# Antibody recognition of an Amycolatopsis DUF6292 protein

The starting design was an antibody Fv seated on the strands and acidic loops of a DUF6292 domain-containing protein from Amycolatopsis.

Target: MPFTARPQIGPDLEFSTRLREYVHRVSVAIGVGWESCAVDTSSPATGYIAVDWRLPGHADRDVAVLWDETQGWSVAIETHSGEDLIVVALLGGSLTPDPSAVADFLADVRGGTLAAPGAPVVPLPRPDLTASLDRHAAAPLLS

Starting design: VH: EVQLVESGGGLVQPGGSLRLSCAASGYDSMYTFIHWVRQAPGKGLEWVARVRRFDGKQSYNQKFKGRFTLSVDNSKNTAYLQMNSLRAEDTAVYYCARGDLQWWGQGTLVTVSS VL: DIQMTQSPSSLSASVGDRVTITCRSSQSVLNDKGEYDLHWYQQKPGKAPKLLIYTASNLQSGVPSRFSGSGSGTDFTLTISSLQPEDFATYFCSQYYDGVTTFGQGTKVEIK

Predicted starting complex, target first:
């Protein structure tokens, strides 16, 4: 359908909106404002939350909290070149866990507890992922 | 933990082609450059090229310009090195590595011989 | 392109000796953070290289403190303060600039 009177919108915009909302809810749960967040909804979709704390054993490296639609939430350190992010911990399980589950995961990582990942993330087609994100759009913000 | 496993090495005649694979297991290496580094028997290390799965960004050693091409398959967590117009001097162990060359695979041998 | 010249190409030493290997780059590899993108690797026969020192002087985790790196500008040094039996290997410097990595030709450290 390359020649319509208007661009195809709806599913892509809905996905983008829901993902930004979800990443923002997670950022609030971990004590960071949305100014420190970035979302890229190309393929694969990604989320990035910049944090100002450091990890045990990596005090000289900036830390990022990452989400992507293939492996879910993770914690990474920036390499010295600044061109790489090295994943040091992976949450696993759900692609869209409750924001509090992400906060608990980060608390463990910050405490130096390297928990085994949950079950491998099961990738979702975009419509199913959007539906999963809708669950968080309906939930009240948690304290 | 992540392991890097090279495959696709073997014997090929001069002028031939070969495609090497670098597969990661464990955590995804989407956000790091995957590098290829080669070492001819009894010789030093020679950096070949790098690619980042996330955005496909690439850099090459000028020596291999036009003969070697990188690609990625995000669905398989795999990077590829396509080597064309191979010469005897391309005989080497080819390593893949990531994270500013911090983690290395075991290498795969490419032999270019008539 | 940046060229890396290591010296010496090989050396013979005894356990307990202090060993010094030098690396010179054809131009400065100072990055925008004020650090030199100059790294040192150890390689044993049949094995992949192992990172020892990053950014000229930072010791990689798990590397013994007898290894140290120094230098600035274009001249860099790897020092092993008291050589151990497991240190007989080949050592490479590398540099990174604008997406391209270059290795020195290597220095083989042999038992005397």
């Amino acid at each position: 359908m390359p020649f319509t009177a208007r661009p195809q919108i709806g599913p892509d915009l809905e996905f983008s909106t829901r993902l930004r909302e979800y990443v923002h809810r997670v950022s609030v749960a971990i004590g960071v404002g949305w100014e420190s967040c970035a979302v890229d909804t190309s393929s694969p979709a990604t989320g990035y939350i910049a944090v100002d704390w450091r990890l045990p054993g990596h005090a000289d490296r900036d830390v990022a909290v990452l989400w992507d639609e293939t492996q879910g939430w993770s914690v990474a350190i920036e390499t010295h070149s600044g061109e790489d992010l090295i994943v040091v911990a992976l949450l696993g399980g759900s692609l869209t866990p409750d924001p509090s589950a992400v906060a608990d995961f980060l608390a463990d990582v910050r405490g130096g507890t390297l928990a085994a990942p949950g079950a491998p993330v099961v990738p979702l087609p975009r419509p199913d992922l959007t539906a999963s994100l809708d669950r968080h759009a309906a939930a009240p913000l948690l304290s | 933990e992540v392991q890097l496993v090279e495959s696709g090495g073997g014997l090929v005649q001069p002028g031939g082609s070969l495609r090497l694979s670098c597969a990661a297991s464990g955590y995804d290496s989407m956000y790091t450059f995957i590098h290829w580094v080669r070492q001819a028997p009894g010789k030093g290390l020679e950096w070949v090229a790098r690619v980042r799965r996330f955005d496909g960004k690439q850099s090459y050693n000028q020596k291999f310009k036009g003969r070697f091409t990188l690609s990625v398959d995000n669905s398989k967590n795999t990077a590829y090195l396509q080597m064309n117009s191979l010469r005897a001097e391309d005989t080497a162990v080819y390593y893949c590595a990531r994270g500013d060359l911090q983690w290395w695979g075991q290498g795969t041998l490419v032999t270019v011989s008539s | 392109d940046i060229q890396m010249t290591q010296s010496p190409s090989s050396l013979s030493a005894s356990v307990g000796d202090r060993v010094t290997i030098t690396c010179r780059s054809s131009q400065s590899v100072l990055n925008d953070k004020g650090e030199y993108d100059l790294h040192w690797y150890q390689q044993k026969p049949g094995k992949a290289p192992k990172l020892l020192i990053y950014t000229a002087s930072n010791l990689q985790s798990g590397v013994p403190s007898r290894f140290s790196g120094s230098g600035s500008g274009t001249d860099f040094t790897l020092t092993i303060s008291s050589l151990q039996p497991e240190d007989f290997a080949t050592y490479f410097c590398s540099q990174y600039y604008d997406g391209v990595t270059t290795f020195g030709q290597g220095t083989k450290v042999e038992i005397k």

All structures and effects on binding were computed predictions, not measurements. HC and LC mark the antibody's heavy and light chains, each numbered sequentially; unprefixed residues belong to the target.

HC Tyr27 lay along Val87 to Leu90, while HC Tyr31 rested against Leu66 and paired backbones with Leu85. On the target's loop from Thr79 to Asp84, HC Asp100 formed hydrogen bonds and HC Arg50 made a salt bridge with Glu83.

## The Thr79 to Asp84 loop and its flanks

The mutant combining HC Phe54 to Val, HC Asp100 to Gly and LC Tyr96 to Asp showed far poorer predicted binding than the start. The original residues had packed against Thr46, hydrogen-bonded to Thr79 through Ser81, and bonded to Glu83, respectively. Losing these side chains probably mattered, but no reliable pose emerged.

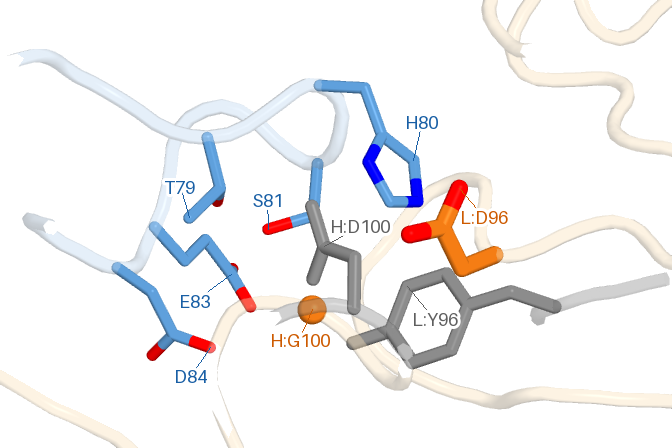
HC Asp100 to Gly and LC Tyr96 to Asp near Thr79, Ser81 and Glu83, with old side chains gray, new ones orange and target residues blue. These views use one predicted model apiece and draw its polar contacts as dashes; only those that persist from model to model count as bonds in the text.

After HC Tyr31 to Leu, HC Thr32 to Arg and LC Glu35 to Thr, the predicted interface was much less stable. The antibody could not be placed with confidence. Leucine may have replaced the ring against Leu66 poorly, or arginine crowded the threonine's site beside Asp84 and Ile86.

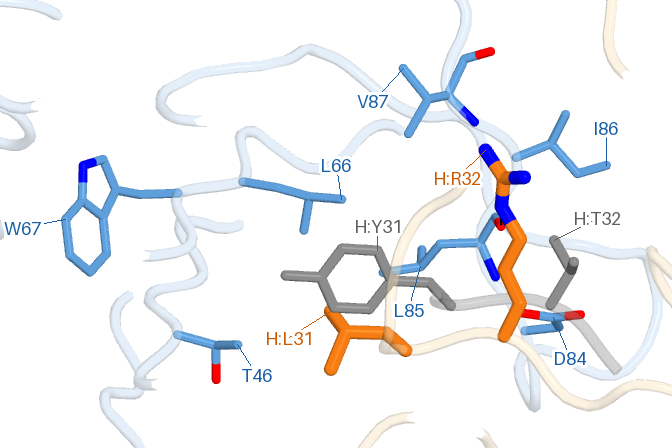
HC Tyr31 to Leu and HC Thr32 to Arg near Leu66, Asp84 and Ile86.

With HC Phe54 to Leu, LC Lys33 to Leu, LC Thr55 to Ile and LC Tyr96 to Phe, predicted binding was roughly maintained. HC position 54 shifted from Thr46 to Pro44, LC Ile55 still touched His80, and LC Phe96 traded a hydrogen bond with Glu83 for packing, apparently an even exchange overall.

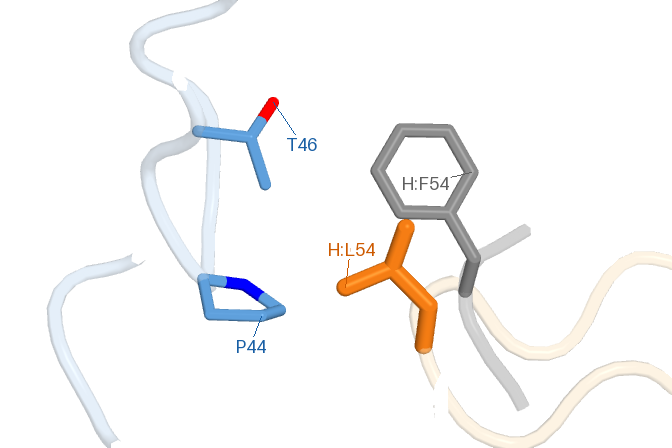
HC Phe54 to Leu near Pro44 and Thr46.

Given HC Gly99 to Asp and LC Asn31 to Pro, recognition was expected to continue about unaltered. Both positions made marginal contact at most, before or after, although the pose changed. The start remained the best design so far.

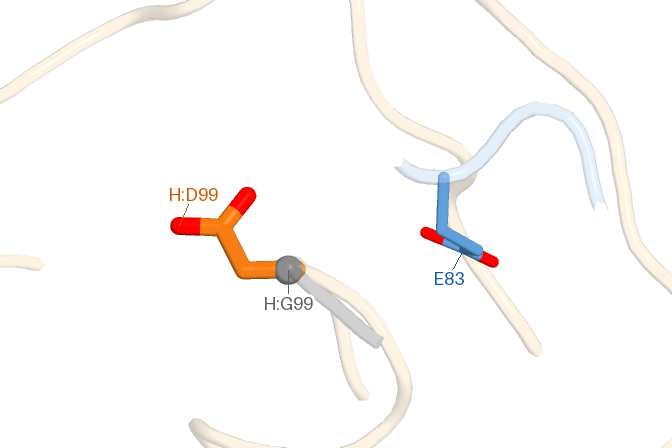
HC Gly99 to Asp near Glu83, with the old binder laid onto the new pose.

The mutant carrying HC Asp28 to Glu, HC Arg52 to Thr, HC Gly99 to Arg and LC Tyr54 to His showed much poorer computed binding. Hydrogen bonds to Gln71, the Glu83 backbone and Asp60 were at stake, but without a dependable pose the cause stayed unclear.

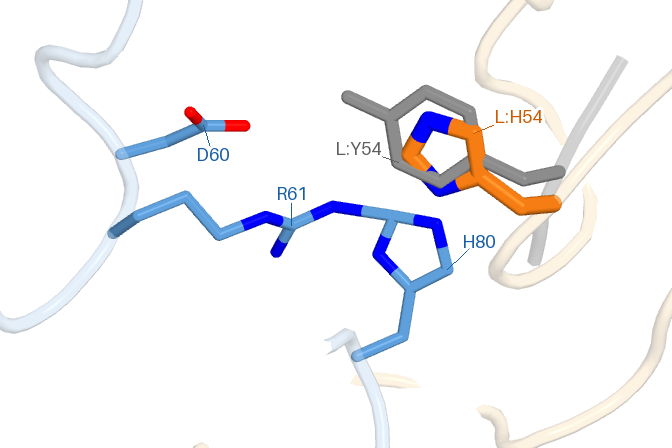
LC Tyr54 to His near Asp60, Arg61 and His80.

## The carboxylates of Asp40, Glu83 and Asp84

After HC Thr32 to Ser and HC Phe54 to Lys, the modelled interface was more stable. Serine kept contact with Asp84 but not Ile86. Lysine exchanged packing against Thr46 for a salt bridge with Asp40, a plausible source of the gain, though neither mutation was tested alone. Both were carried forward.

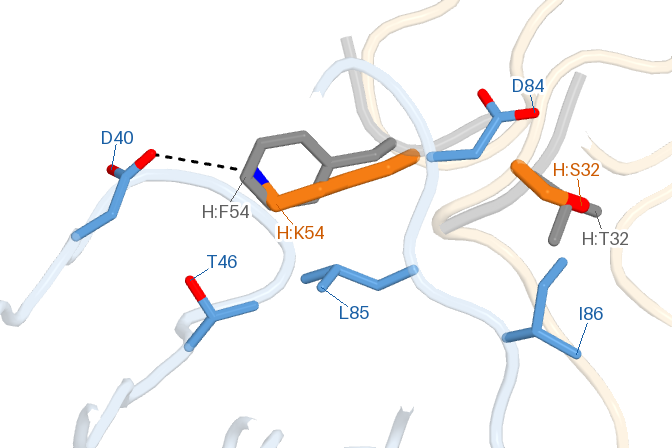
HC Thr32 to Ser and HC Phe54 to Lys near Asp40, Thr46 and Asp84.

With HC Asp28 to Ser, HC Phe33 to Tyr and LC Tyr96 to Phe, predicted binding was reduced relative to the new best design so far. The mutated HC positions kept their contacts, while LC Phe96 lacked the hydroxyl that had bonded to Glu83. Perhaps more importantly, HC Tyr31 lost its hydrogen bonds to Asp68 and the Leu85 backbone, although others formed nearby.

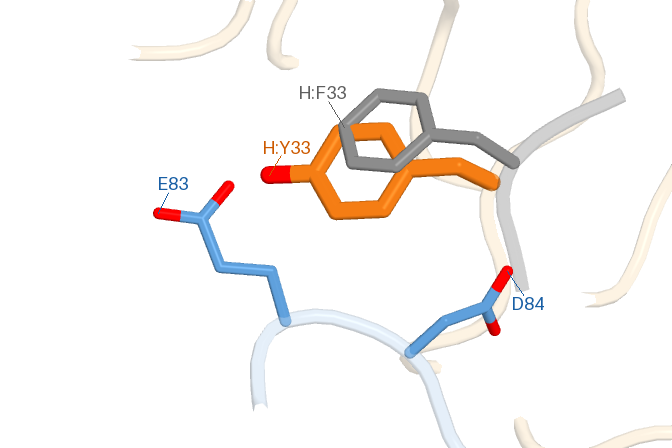
HC Phe33 to Tyr near Glu83 and Asp84.

Given HC Ser29 to Thr, HC Arg50 to Glu and LC Lys33 to Arg, recognition was expected to deteriorate sharply. The charge reversal removed the salt bridge to Glu83, and HC Phe33 no longer packed there. These losses apparently outweighed new bonds from LC Arg33 to the His80 and Ser81 backbone.

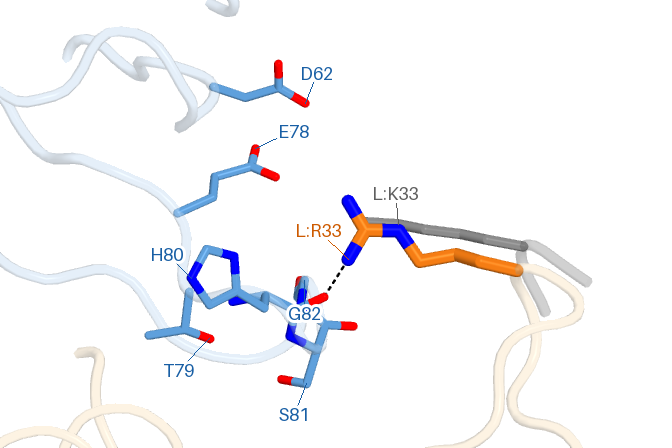
LC Lys33 to Arg near Asp62, His80 and Ser81.

The mutant pairing HC Phe33 to Val with HC Gly99 to Asp showed far poorer predicted binding. Both positions had bonded to Asp84 through their backbones, and no credible pose remained. Because the same aspartate had been tolerated earlier, albeit in another pose, loss of the ring against Glu83 was the likelier cause.

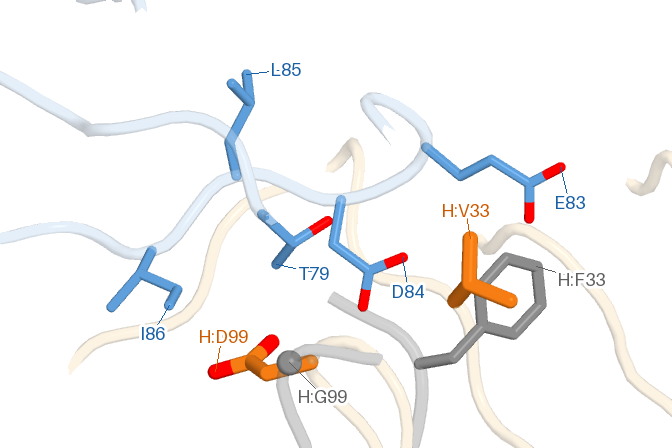
HC Gly99 to Asp and HC Phe33 to Val near Glu83 and Asp84.

## The surface around Thr46 and Leu66

After HC Met30 to Tyr, HC Tyr31 to Phe and HC Arg52 to Tyr, the computed interface was more stable. HC Tyr30 kept methionine's contacts with Pro44 and Asp68, reached Thr46 and hydrogen-bonded to Thr70. HC Phe31 gave up the bond to Asp68 but stayed against Leu66 and Leu85, while HC Tyr52 lost arginine's bond to the Glu83 backbone. The new ring's broader coverage, with bonds gained between HC Lys54 and Ser42, may have more than compensated. All three mutations were kept.

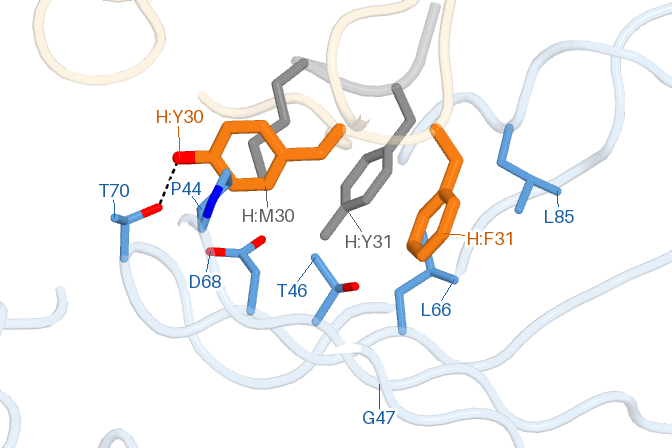
HC Tyr31 to Phe and HC Met30 to Tyr near Thr46, Leu66 and Thr70.

With HC Tyr30 to Gly and LC Tyr96 to Asp, predicted binding was reduced. Glycine kept none of the ring's contacts, and LC Asp96 left Glu83 and merely grazed His80. A short carboxylate probably suited that acidic neighborhood poorly.

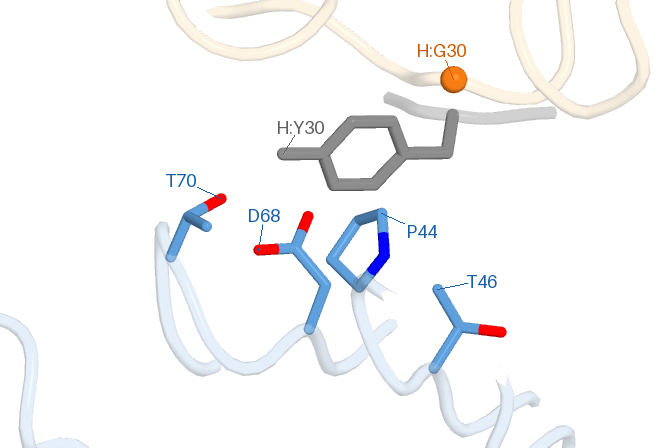
HC Tyr30 to Gly near Pro44, Thr46, Asp68 and Thr70.

Given HC Tyr27 to Trp, HC Asp28 to Arg, HC Phe31 to Asn and HC Gly99 to Leu, recognition was expected to worsen greatly. Tryptophan ceded Val87 and Leu90 to the arginine. Asparagine preserved the backbone pairing with Leu85 but lost Thr46 and Leu66. Added packing by HC Leu99 seemingly could not offset the missing aromatic contacts.

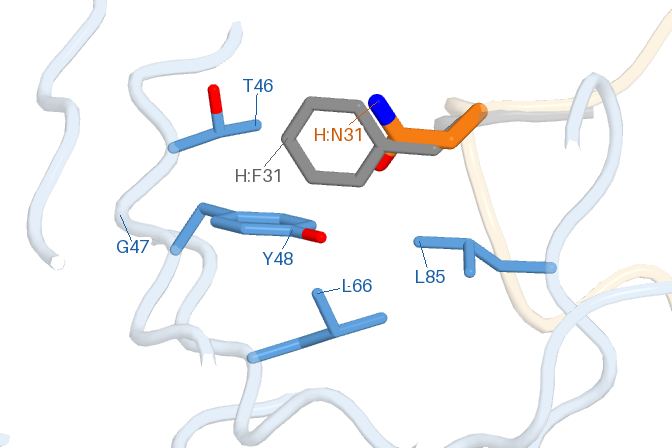
HC Phe31 to Asn near Thr46, Leu66 and Leu85.

## The His80 and Gln71 sides of the interface

The mutant with HC Phe33 to Tyr, HC Gly99 to Ser, LC Asp37 to Leu and LC Tyr96 to Phe showed better predicted binding. LC Leu37 settled against His80 and Ser81, where aspartate had made no lasting contact, and HC Ser99 reached Ile86. LC Lys33 gained a salt bridge to Asp62, although LC Tyr54 lost its bond to Asp60. Both aromatic swaps retained packing against Glu83 but had appeared in a poorer mutant, so leucine or serine more likely drove the gain. This became the best design so far.

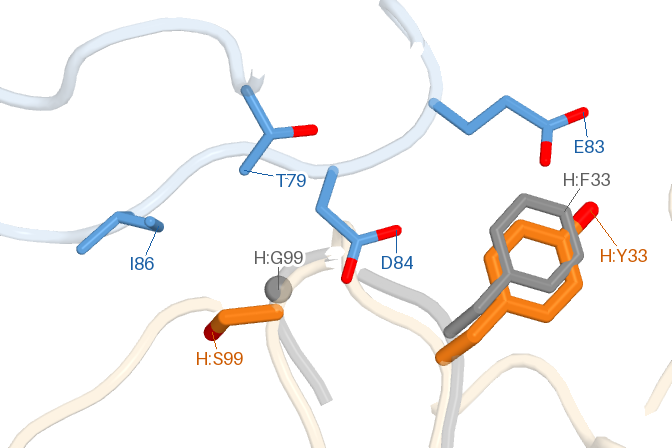
HC Gly99 to Ser and HC Phe33 to Tyr near Glu83, Asp84 and Ile86.

After HC Asp28 to Glu, HC Tyr30 to Gln and LC Phe96 to Thr, the modelled interface was less stable. Glutamate kept the backbone bond to Gln71, but glutamine touched only Pro44 and threonine lost Ser81 and Glu83. The Asp62 salt bridge also disappeared. The smaller side chains presumably covered too little surface.

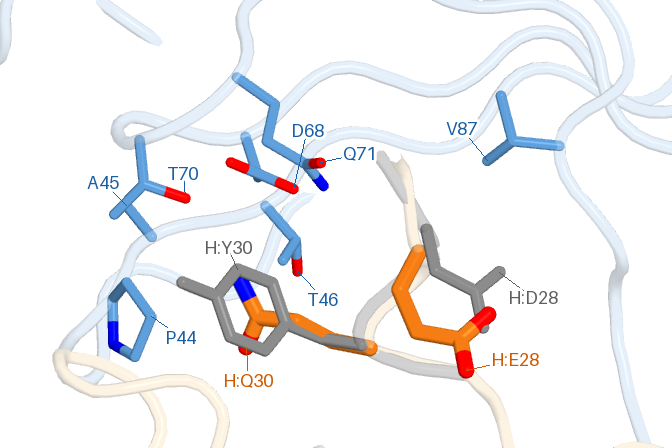
HC Tyr30 to Gln and HC Asp28 to Glu near Pro44, Thr70 and Gln71.

With HC Asp28 to Ser, HC Ser29 to Met, HC Phe31 to Tyr and LC Val100 to Phe, predicted binding was greatly reduced. HC Ser28 lost the Gln71 bond, and methionine lost serine's bond to the Leu85 backbone, possibly loosening this antibody loop even though tyrosine regained Asp68. LC position 100 stayed clear of the target.

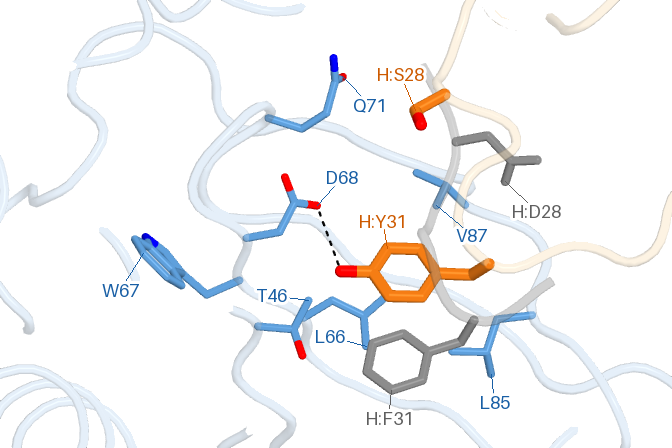
HC Phe31 to Tyr and HC Asp28 to Ser near Asp68, Gln71 and Leu85.

Given HC Ser32 to Thr, LC Thr55 to Tyr and LC Phe96 to Leu, recognition was expected to deteriorate. Threonine bonded to Asp84 and tyrosine to the His80 and Ser81 backbone, but leucine only brushed Ser81 and Glu83. HC Ser99, HC Asp100 and LC Asn31 each lost hydrogen bonding to that loop, suggesting that new contacts came at the expense of established ones.

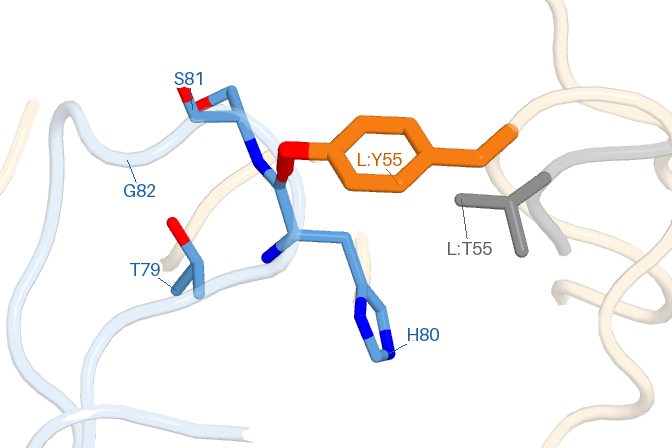
LC Thr55 to Tyr near His80 and Ser81.

The mutant bearing HC Asp28 to Asn, HC Ser29 to Met, HC Tyr30 to His and HC Gln58 to Thr showed far poorer computed binding. Asparagine and histidine both bonded to Asp68, apparently a poor return for the bonds lost to Gln71, Thr70 and the Leu85 backbone. HC position 58 remained out of contact.

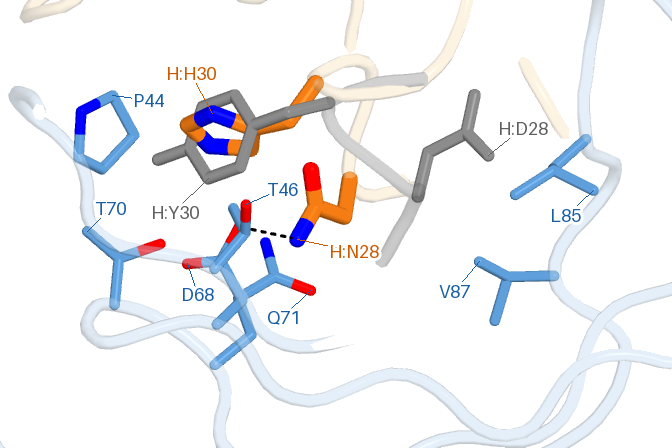
HC Tyr30 to His and HC Asp28 to Asn near Asp68, Thr70 and Gln71.

## The whole interface

The best design overall carried Tyr30, Phe31, Ser32, Tyr33, Tyr52, Lys54 and Ser99 in HC, and Leu37 and Phe96 in LC. It was predicted to bind far better than the start, through a confidently modelled interface.

Final design: VH: EVQLVESGGGLVQPGGSLRLSCAASGYDSYFSYIHWVRQAPGKGLEWVARVYRKDGKQSYNQKFKGRFTLSVDNSKNTAYLQMNSLRAEDTAVYYCARSDLQWWGQGTLVTVSS VL: DIQMTQSPSSLSASVGDRVTITCRSSQSVLNDKGEYLLHWYQQKPGKAPKLLIYTASNLQSGVPSRFSGSGSGTDFTLTISSLQPEDFATYFCSQFYDGVTTFGQGTKVEIK

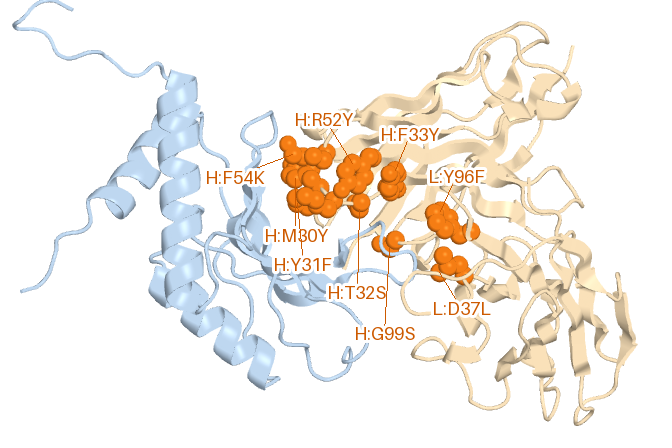
The final complex, with the target pale blue, the binder pale orange and side chains that differ from the start as orange spheres.

The predictions favored aromatic side chains across the site: HC Tyr27 against Leu90, HC Tyr30 between Pro44 and Thr70, HC Phe31 against Leu66 and Leu85, and rings at HC 33 and LC 96 beside Glu83. They favored positive charges with specific partners, pairing HC Arg50 with Glu83, HC Lys54 with Asp40 and LC Lys33 with Asp62. Short polar residues at HC 28, 29, 99 and 100 supplied hydrogen bonds, often involving backbone atoms, while LC Leu37 added packing at His80.

The predictions argued against removing those rings, reversing the charge at HC 50, or placing bulky residues at HC 29, 32 or 99. Because the mutations always came in groups, each single-position preference remained an inference.